Reading the interface of a nanobody against a DUF2218 protein

The target is a DUF2218 domain-containing protein from Rhodobacterales, possibly one domain of it: MHVTTGTFATAQGARYLQQLCKHFAHKIETSCSETEGRLHYDMGTAFLTADENGLTVRFELKNDDAFEAAQHVIDSHLERFAFRENFKHMDWDWTPPPARRSVPRAAADMLREHMPGLHAFLRESANRLR

The starting binder is a nanobody: QVQLVESGGGSVQAGGSLRLSCAASGRIDDDYIMAWFRQAPGKERENVAVIYLFSGRTYYAESVKGRFTISRDNAKNTVYLQMNSLKPEDTAVYYCAALPPYSYLITRPEKYDYWGQGTQVTVSS

A model of the two together, with the target as the first chain:
Amino acid sequence: MHVTTGTFATAQGARYLQQLCKHFAHKIETSCSETEGRLHYDMGTAFLTADENGLTVRFELKNDDAFEAAQHVIDSHLERFAFRENFKHMDWDWTPPPARRSVPRAAADMLREHMPGLHAFLRESANRLR
Amino acid sequence: QVQLVESGGGSVQAGGSLRLSCAASGRIDDDYIMAWFRQAPGKERENVAVIYLFSGRTYYAESVKGRFTISRDNAKNTVYLQMNSLKPEDTAVYYCAALPPYSYLITRPEKYDYWGQGTQVTVSS
């Protein structure tokens, strides 16, 4: 089972869930209620839940190779729907490996070892390039 | 129904540049994935570049990274491939292709439903 879960803290969780459901309803198999949804992509199923704290998306995917593509589908659509909140990406439990960068390897290892929060943030920001 | 027409192919000296265009007929779903593939004589068709029409996100084959750029127009009816620093091994027929949304198998030619006729690119040494 290949699972990745993302969260978006917002008072508008149910609204965004409905926007996702409406957008995909004529494109893929969907089943959606006011606060829950299932979106059946070729690469796997997204399970959406919303409450007063926000929106949660859990993917059950066919393969780990699908993680990045799946996260991108949700993030890119929410970026448009949640423009007023300056949304860029959900808080996903998995991120792709970092791209090669100009920071020397020794410095990158030092950041990871001593400042793991900053290192993870920089990696995530680089991986979110669209 | 999507019809794809490539243009912009031709002959160029090594180190030169070409820009390919792929016009899609009618309205294309903005969630579609578009790609360029190429096929050299005696070789299998291979992915060159991919673009997600909705987000503009791109993917490139390792052999062309830094030299080729895929892009789209604002109406998302035309996709481009800017090819710089061309090499003789880039000689091939280049095909535009379209993939219905939400696959992670974006480099597999057998997954693409719509194909153009191809345009020849020849790079001489």

Residues are numbered sequentially along each chain, without an antibody numbering scheme. All structures and outcomes here are computed predictions, unverified by experiment.

The binder's CDR1 sets Asp29, Asp30 and Asp31 against the target's Lys27, with Asp30 also reaching Arg80. In CDR2, Tyr52, Ser55 and Arg57 gather around the target's His72, while Phe54 lies further along the same helix. In CDR3, Tyr102 and Tyr104 rest on largely nonpolar target side chains. Each variant is made from, and compared with, the best design so far, called the parent.

The binder's Asp31 forms a salt bridge with the target's Lys27 and hydrogen bonds to His23 and His77. Say whether D31I raises predicted binding.

Result: It doesn't; it lowers it sharply, and no reliable pose emerges. Isoleucine has neither charge nor hydrogen-bonding groups in its side chain, so it probably leaves these polar partners unsatisfied.

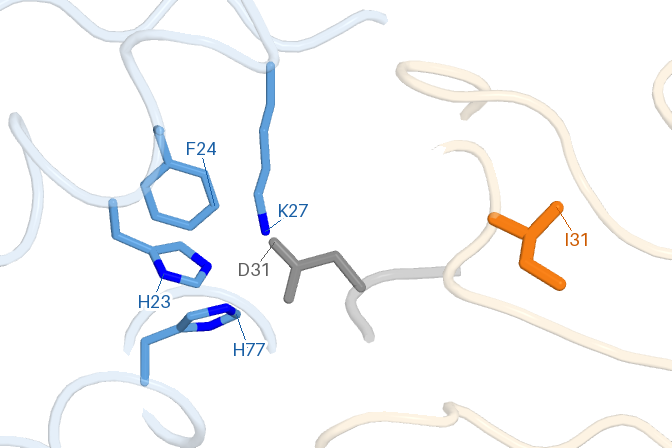
D31I laid onto the parent's pose near His23, Phe24, Lys27 and His77, with the old side chain gray, the new one orange and target residues blue. Dashes in these pictures mark polar contacts in a single prediction; some don't hold up in repeat predictions, and the text doesn't count them.

The binder's Asp29 pairs with the target's Lys27, and Tyr52 rests against His72. If you tried D29Y+Y52L, what outcome for binding would you anticipate?

Result: A large predicted decline, with no dependable placement of the binder. A salt bridging group and an aromatic ring disappear together, and either loss could be responsible.

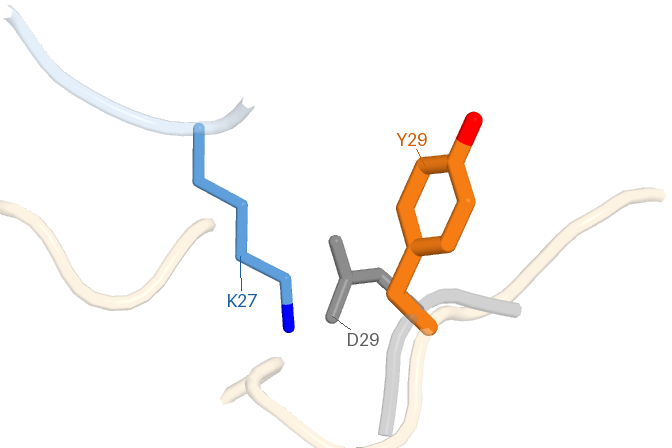
D29Y laid onto the parent's pose beside the target's Lys27.

Besides Asp29 on Lys27, the binder has Tyr104 lying against the target's Met43, Asn63, Asp65 and Ala66. What consequence does D29L+Y104W have for binding?

Result: Predicted binding becomes much weaker, and the pose is uncertain. Leucine cannot pair with lysine, and tryptophan may be too bulky for the tyrosine's site, but these effects cannot be separated.

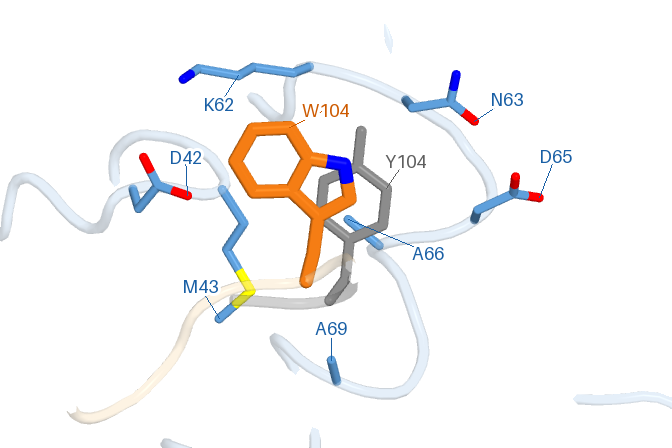
Y104W laid onto the parent's pose near the target's Met43, Asn63, Asp65 and Ala66.

The binder's Phe54 sits on the target's Ser76, His77 and Arg80, and its backbone hydrogen bonds to Arg80. Can you tell whether F54E damages the interface?

Result: Yes, predicted binding suffers badly, and no convincing pose is found. Glutamate might seem a natural partner for arginine, but its charge apparently cannot replace a broad ring lying on the helix.

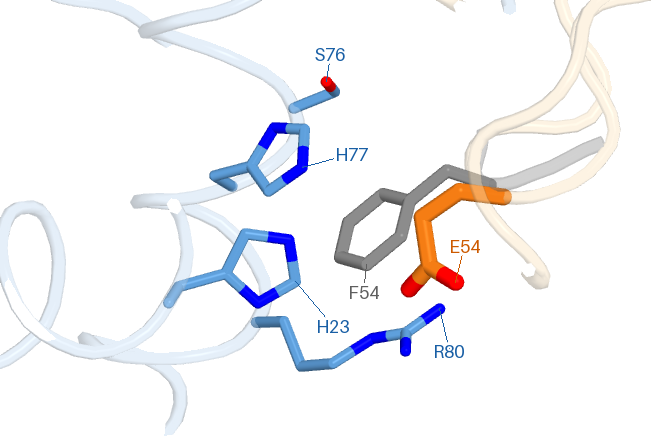
F54E laid onto the parent's pose near the target's His23, Ser76, His77 and Arg80.

The binder's Tyr102 touches the target's Phe24, Ile28, Tyr41 and Val73, while Tyr104 covers Met43 and residues around Asp65. What happens to binding in the Y102E+Y104M variant?

Result: It is predicted to fall steeply, and the binder docks differently. Glu102 meets Phe24, Lys27, Ile28 and Tyr41. Met104 reaches Tyr41, Met43, Phe59, Ala69, Ala70 and Val73, with a backbone hydrogen bond to Asp42. These contacts seem not to repay losing both rings and placing a charge among mostly nonpolar groups.

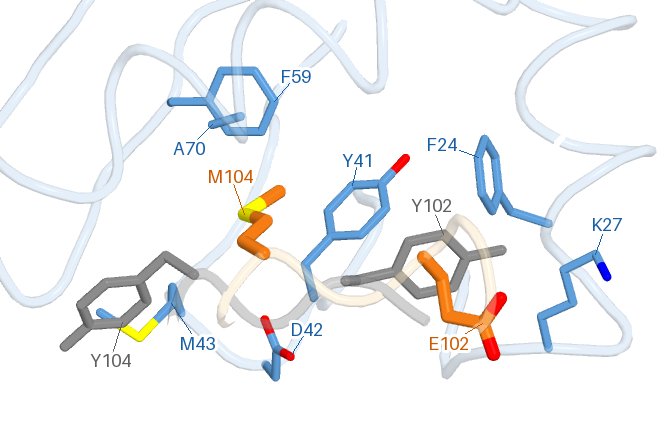
Y102E+Y104M with the target's Phe24, Lys27, Tyr41, Asp42, Met43, Phe59 and Ala70.

The parent still has Phe54 against the target's Ser76, His77 and Arg80. Say whether F54K raises predicted binding.

Result: It doesn't; it lowers it greatly, leaving no trustworthy pose. Lysine may be repelled by Arg80, but since glutamate also fares poorly, the missing ring is the likelier common cause.

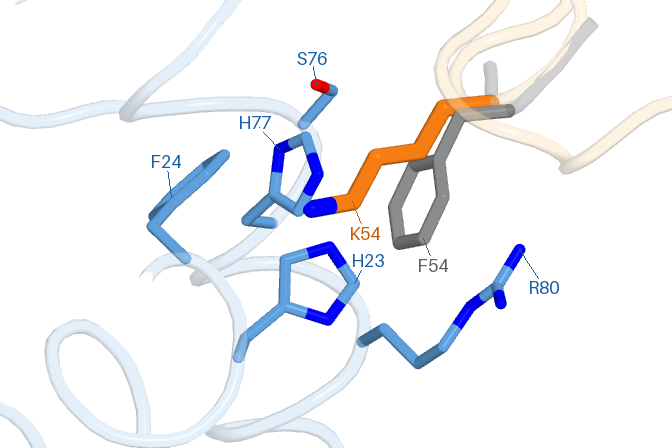
F54K laid onto the parent's pose near the target's His23, Phe24, Ser76, His77 and Arg80.

The binder's Tyr32, in CDR1, makes no consistent contact with the target. If you tried Y32G, what outcome would you anticipate?

Result: An improvement in predicted binding, and this variant becomes the parent. Gly32 also stays off the target, but the pose shifts, bringing Phe54 against the target's His23 and Leu105 against Asp65. Removing a large side chain may let the loops settle differently.

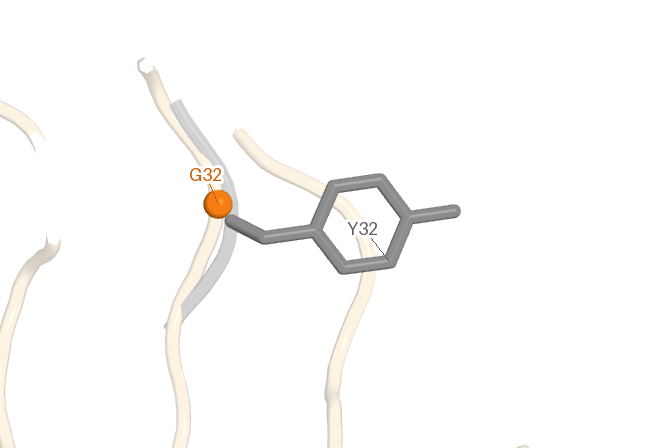
Y32G, with the earlier binder laid onto the variant's pose and no target residue close enough to draw.

In this parent, Asp31 engages the target's His23, Lys27 and His77, and Tyr104 adds a hydrogen bond with Asn63 to its packing. What consequence does D31I+Y104R have for binding?

Result: Predicted binding becomes far weaker, with no well-defined pose. D31I was already very costly alone in the starting design, so this says little about arginine at 104.

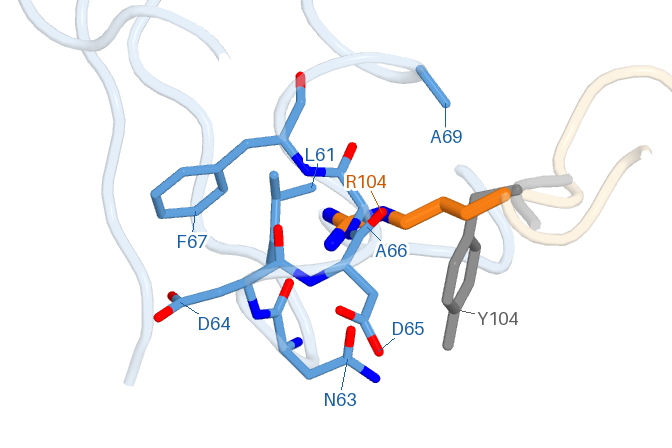
Y104R laid onto the parent's pose near the target's Asn63, Asp64, Asp65, Ala66 and Ala69.

The binder's Tyr52 leans on the target's His72. Can you tell whether Y52R damages the interface?

Result: Yes, predicted binding suffers heavily. Arg52 only grazes Ala69 and His72, the pose moves, and Leu105 leaves Asp65. A flexible, charged side chain probably supports the histidine less well than an aromatic ring does.

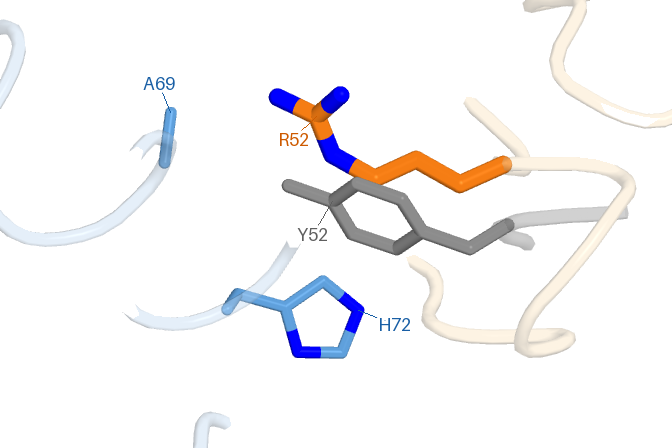
Y52R with the target's Ala69 and His72.

Nearby in CDR2, Ser55 hydrogen bonds to the target's His72. What happens to binding in the S55T variant?

Result: It is predicted to drop sharply. The pose shifts, and Thr55 loses the hydrogen bond and merely brushes Ser76. Threonine keeps a hydroxyl, but its extra methyl may prevent that group from pointing at the histidine.

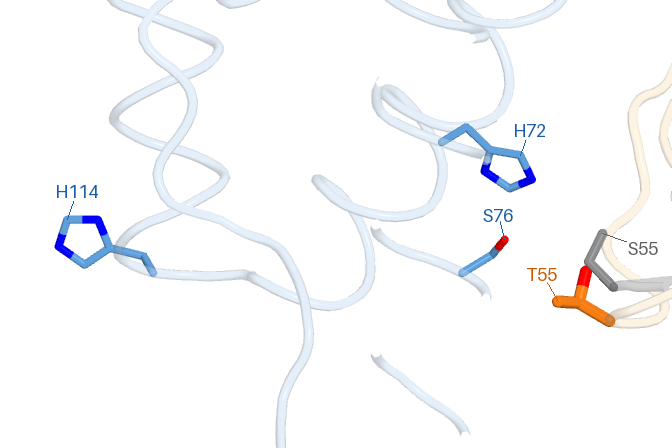
S55T with the target's His72, Ser76 and His114.

The binder's Tyr104 covers the target's Met43, Asn63, Asp65 and Ala66 and hydrogen bonds to Asn63. Say whether Y104M raises predicted binding.

Result: It doesn't; it lowers it substantially. In a shifted pose, Met104 keeps only Met43 and Ala66, and Leu105 loses Asp65. Hydrophobicity alone seems insufficient here, as tyrosine's shape and polarity also suit the polar edge of the site.

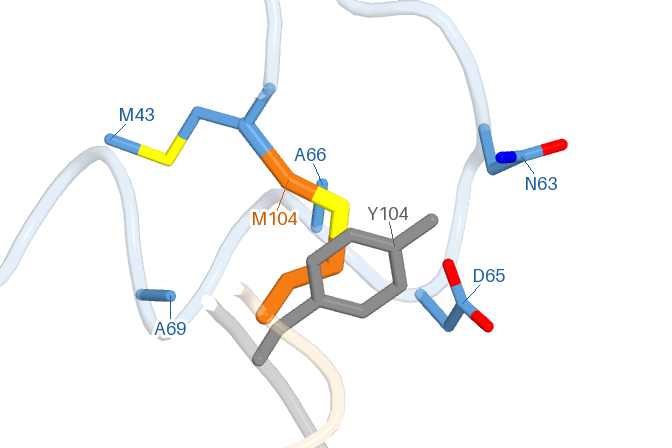
Y104M with the target's Met43, Asn63, Asp65, Ala66 and Ala69.

The binder's Phe54 now touches the target's His23, Ser76, His77 and Arg80, while Arg108 in CDR3 has no lasting target contact. If you tried F54Y+R108E, what outcome would you anticipate?

Result: An improvement in predicted binding, so both substitutions are carried forward. Tyr54 keeps the same partners and the backbone hydrogen bond to Arg80, while Glu108 stays clear of the target. The pose shifts and Leu105 comes off Asp65. The contacts do not explain the gain, and neither substitution can be credited alone.

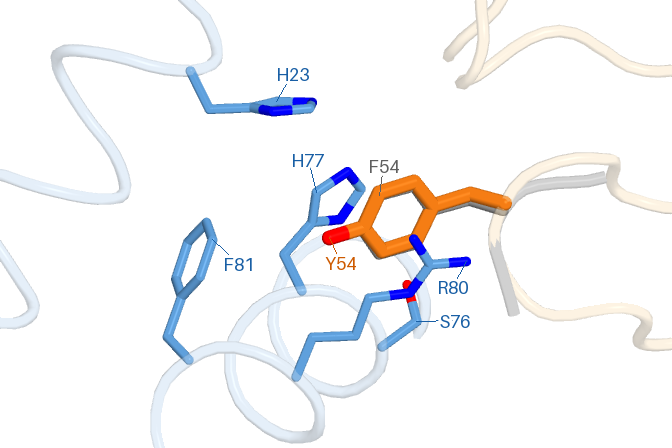
F54Y with the target's His23, Ser76, His77, Arg80 and Phe81.

The binder's Tyr52 rests on the target's His72, and Tyr102 on Phe24, Ile28, Tyr41 and Val73. What consequence does Y52T+Y102F have for binding?

Result: Predicted binding becomes much weaker. The binder shifts, Thr52 hardly reaches His72, and Phe102 keeps its partners except Val73. Losing the ring at 52 would fit the Y52R outcome, though the missing hydroxyl at 102 may also matter.

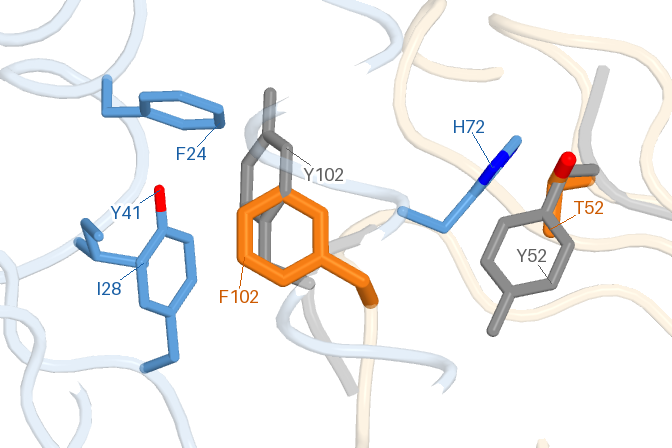
Y52T+Y102F, with the parent laid onto the variant's pose, near the target's Phe24, Ile28, Tyr41 and His72.

The binder's Pro101, just before Tyr102 in CDR3, has no regular contact with the target. Can you tell whether P101Y damages the interface?

Result: No, it likely benefits binding, and this variant becomes the parent. Tyr101 makes no steady contact either, but the pose changes. Tyr102 leaves the target's Phe24 and Ile28, meets Met43 and hydrogen bonds to the backbone of Ala69. Asp31 trades packing on Lys27 for Phe24. Removing proline's backbone constraint may let CDR3 seat Tyr102 better.

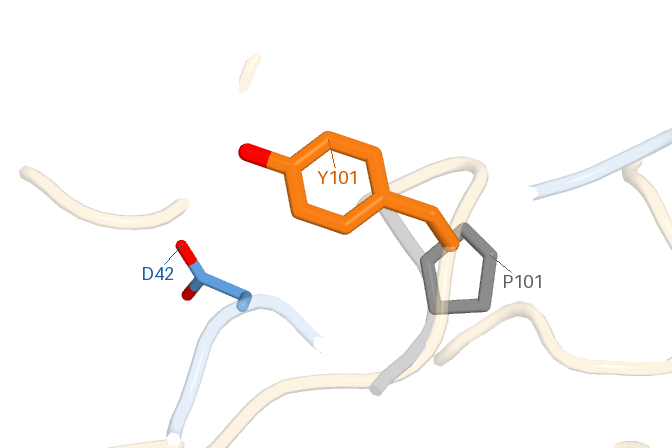
P101Y, with the earlier binder laid onto the variant's pose, near the target's Asp42.

In this parent, Tyr52 still rests on the target's His72, and Lys111 in CDR3 forms a salt bridge with Asp42. What happens to binding in the Y52D+K111Y variant?

Result: It is predicted to go down steeply. Asp52 scarcely meets His72, and Tyr111 has no stable contact. As the pose shifts, Tyr102 loses His72 and Val73, including a hydrogen bond to the Val73 backbone. The lost ring and the lost salt bridge are both plausible causes.

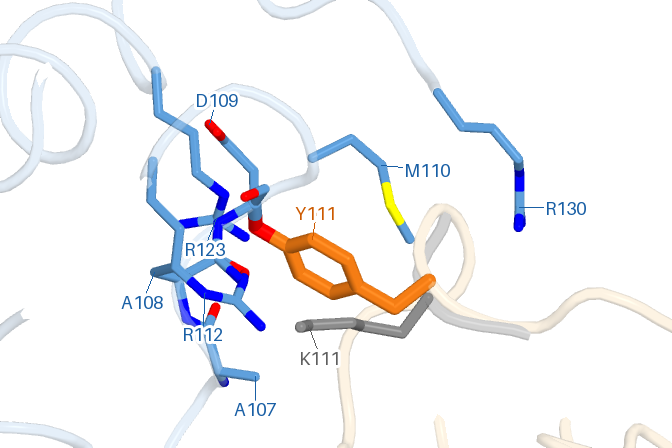
K111Y, with the parent laid onto the variant's pose, near target residues including Asp109, Met110, Arg112, Arg123 and Arg130.

The best design overall carries Y32G+F54Y+P101Y+R108E. It has a confidently modelled interface and is predicted to bind far better than the start: QVQLVESGGGSVQAGGSLRLSCAASGRIDDDGIMAWFRQAPGKERENVAVIYLYSGRTYYAESVKGRFTISRDNAKNTVYLQMNSLKPEDTAVYYCAALPYYSYLITEPEKYDYWGQGTQVTVSS

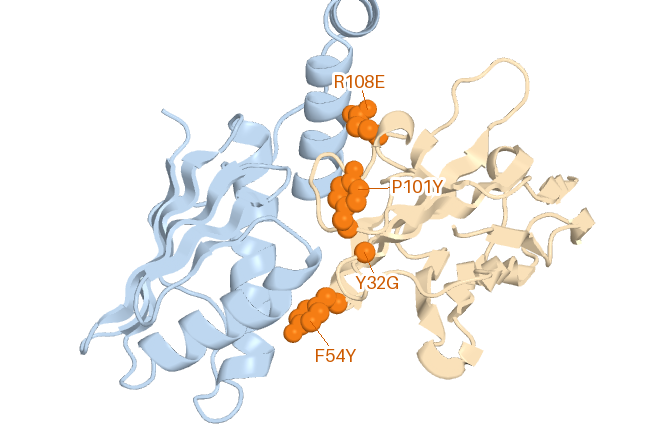
The final complex, with the target pale blue, the binder pale orange and side chains that differ from the start as orange spheres.

For this target, the predictions favor acidic CDR1 residues facing Lys27, especially Asp31, which also hydrogen bonds to His23 and His77. Along the helix from His72 to Arg80, they favor tyrosine at binder position 52, a small serine at 55 and an aromatic ring at 54, with Arg57 also holding His72. In CDR3, they favor Tyr102 against Met43, Ala69, His72 and Val73, and Tyr104 against Met43, Asp65 and Ala66, while Ser103 and Lys111 engage Asp42. The cases for Asp29, Tyr102 and Lys111 are less certain, since each is changed only alongside another residue.

The predictions argue against isoleucine at 31, either charge at 54, threonine at 55, and giving up the rings at 52 or 104. They favor keeping the chemistry of these contacts while exploring neighboring loop positions, such as 32 and 101, that may improve the fit without touching the target themselves.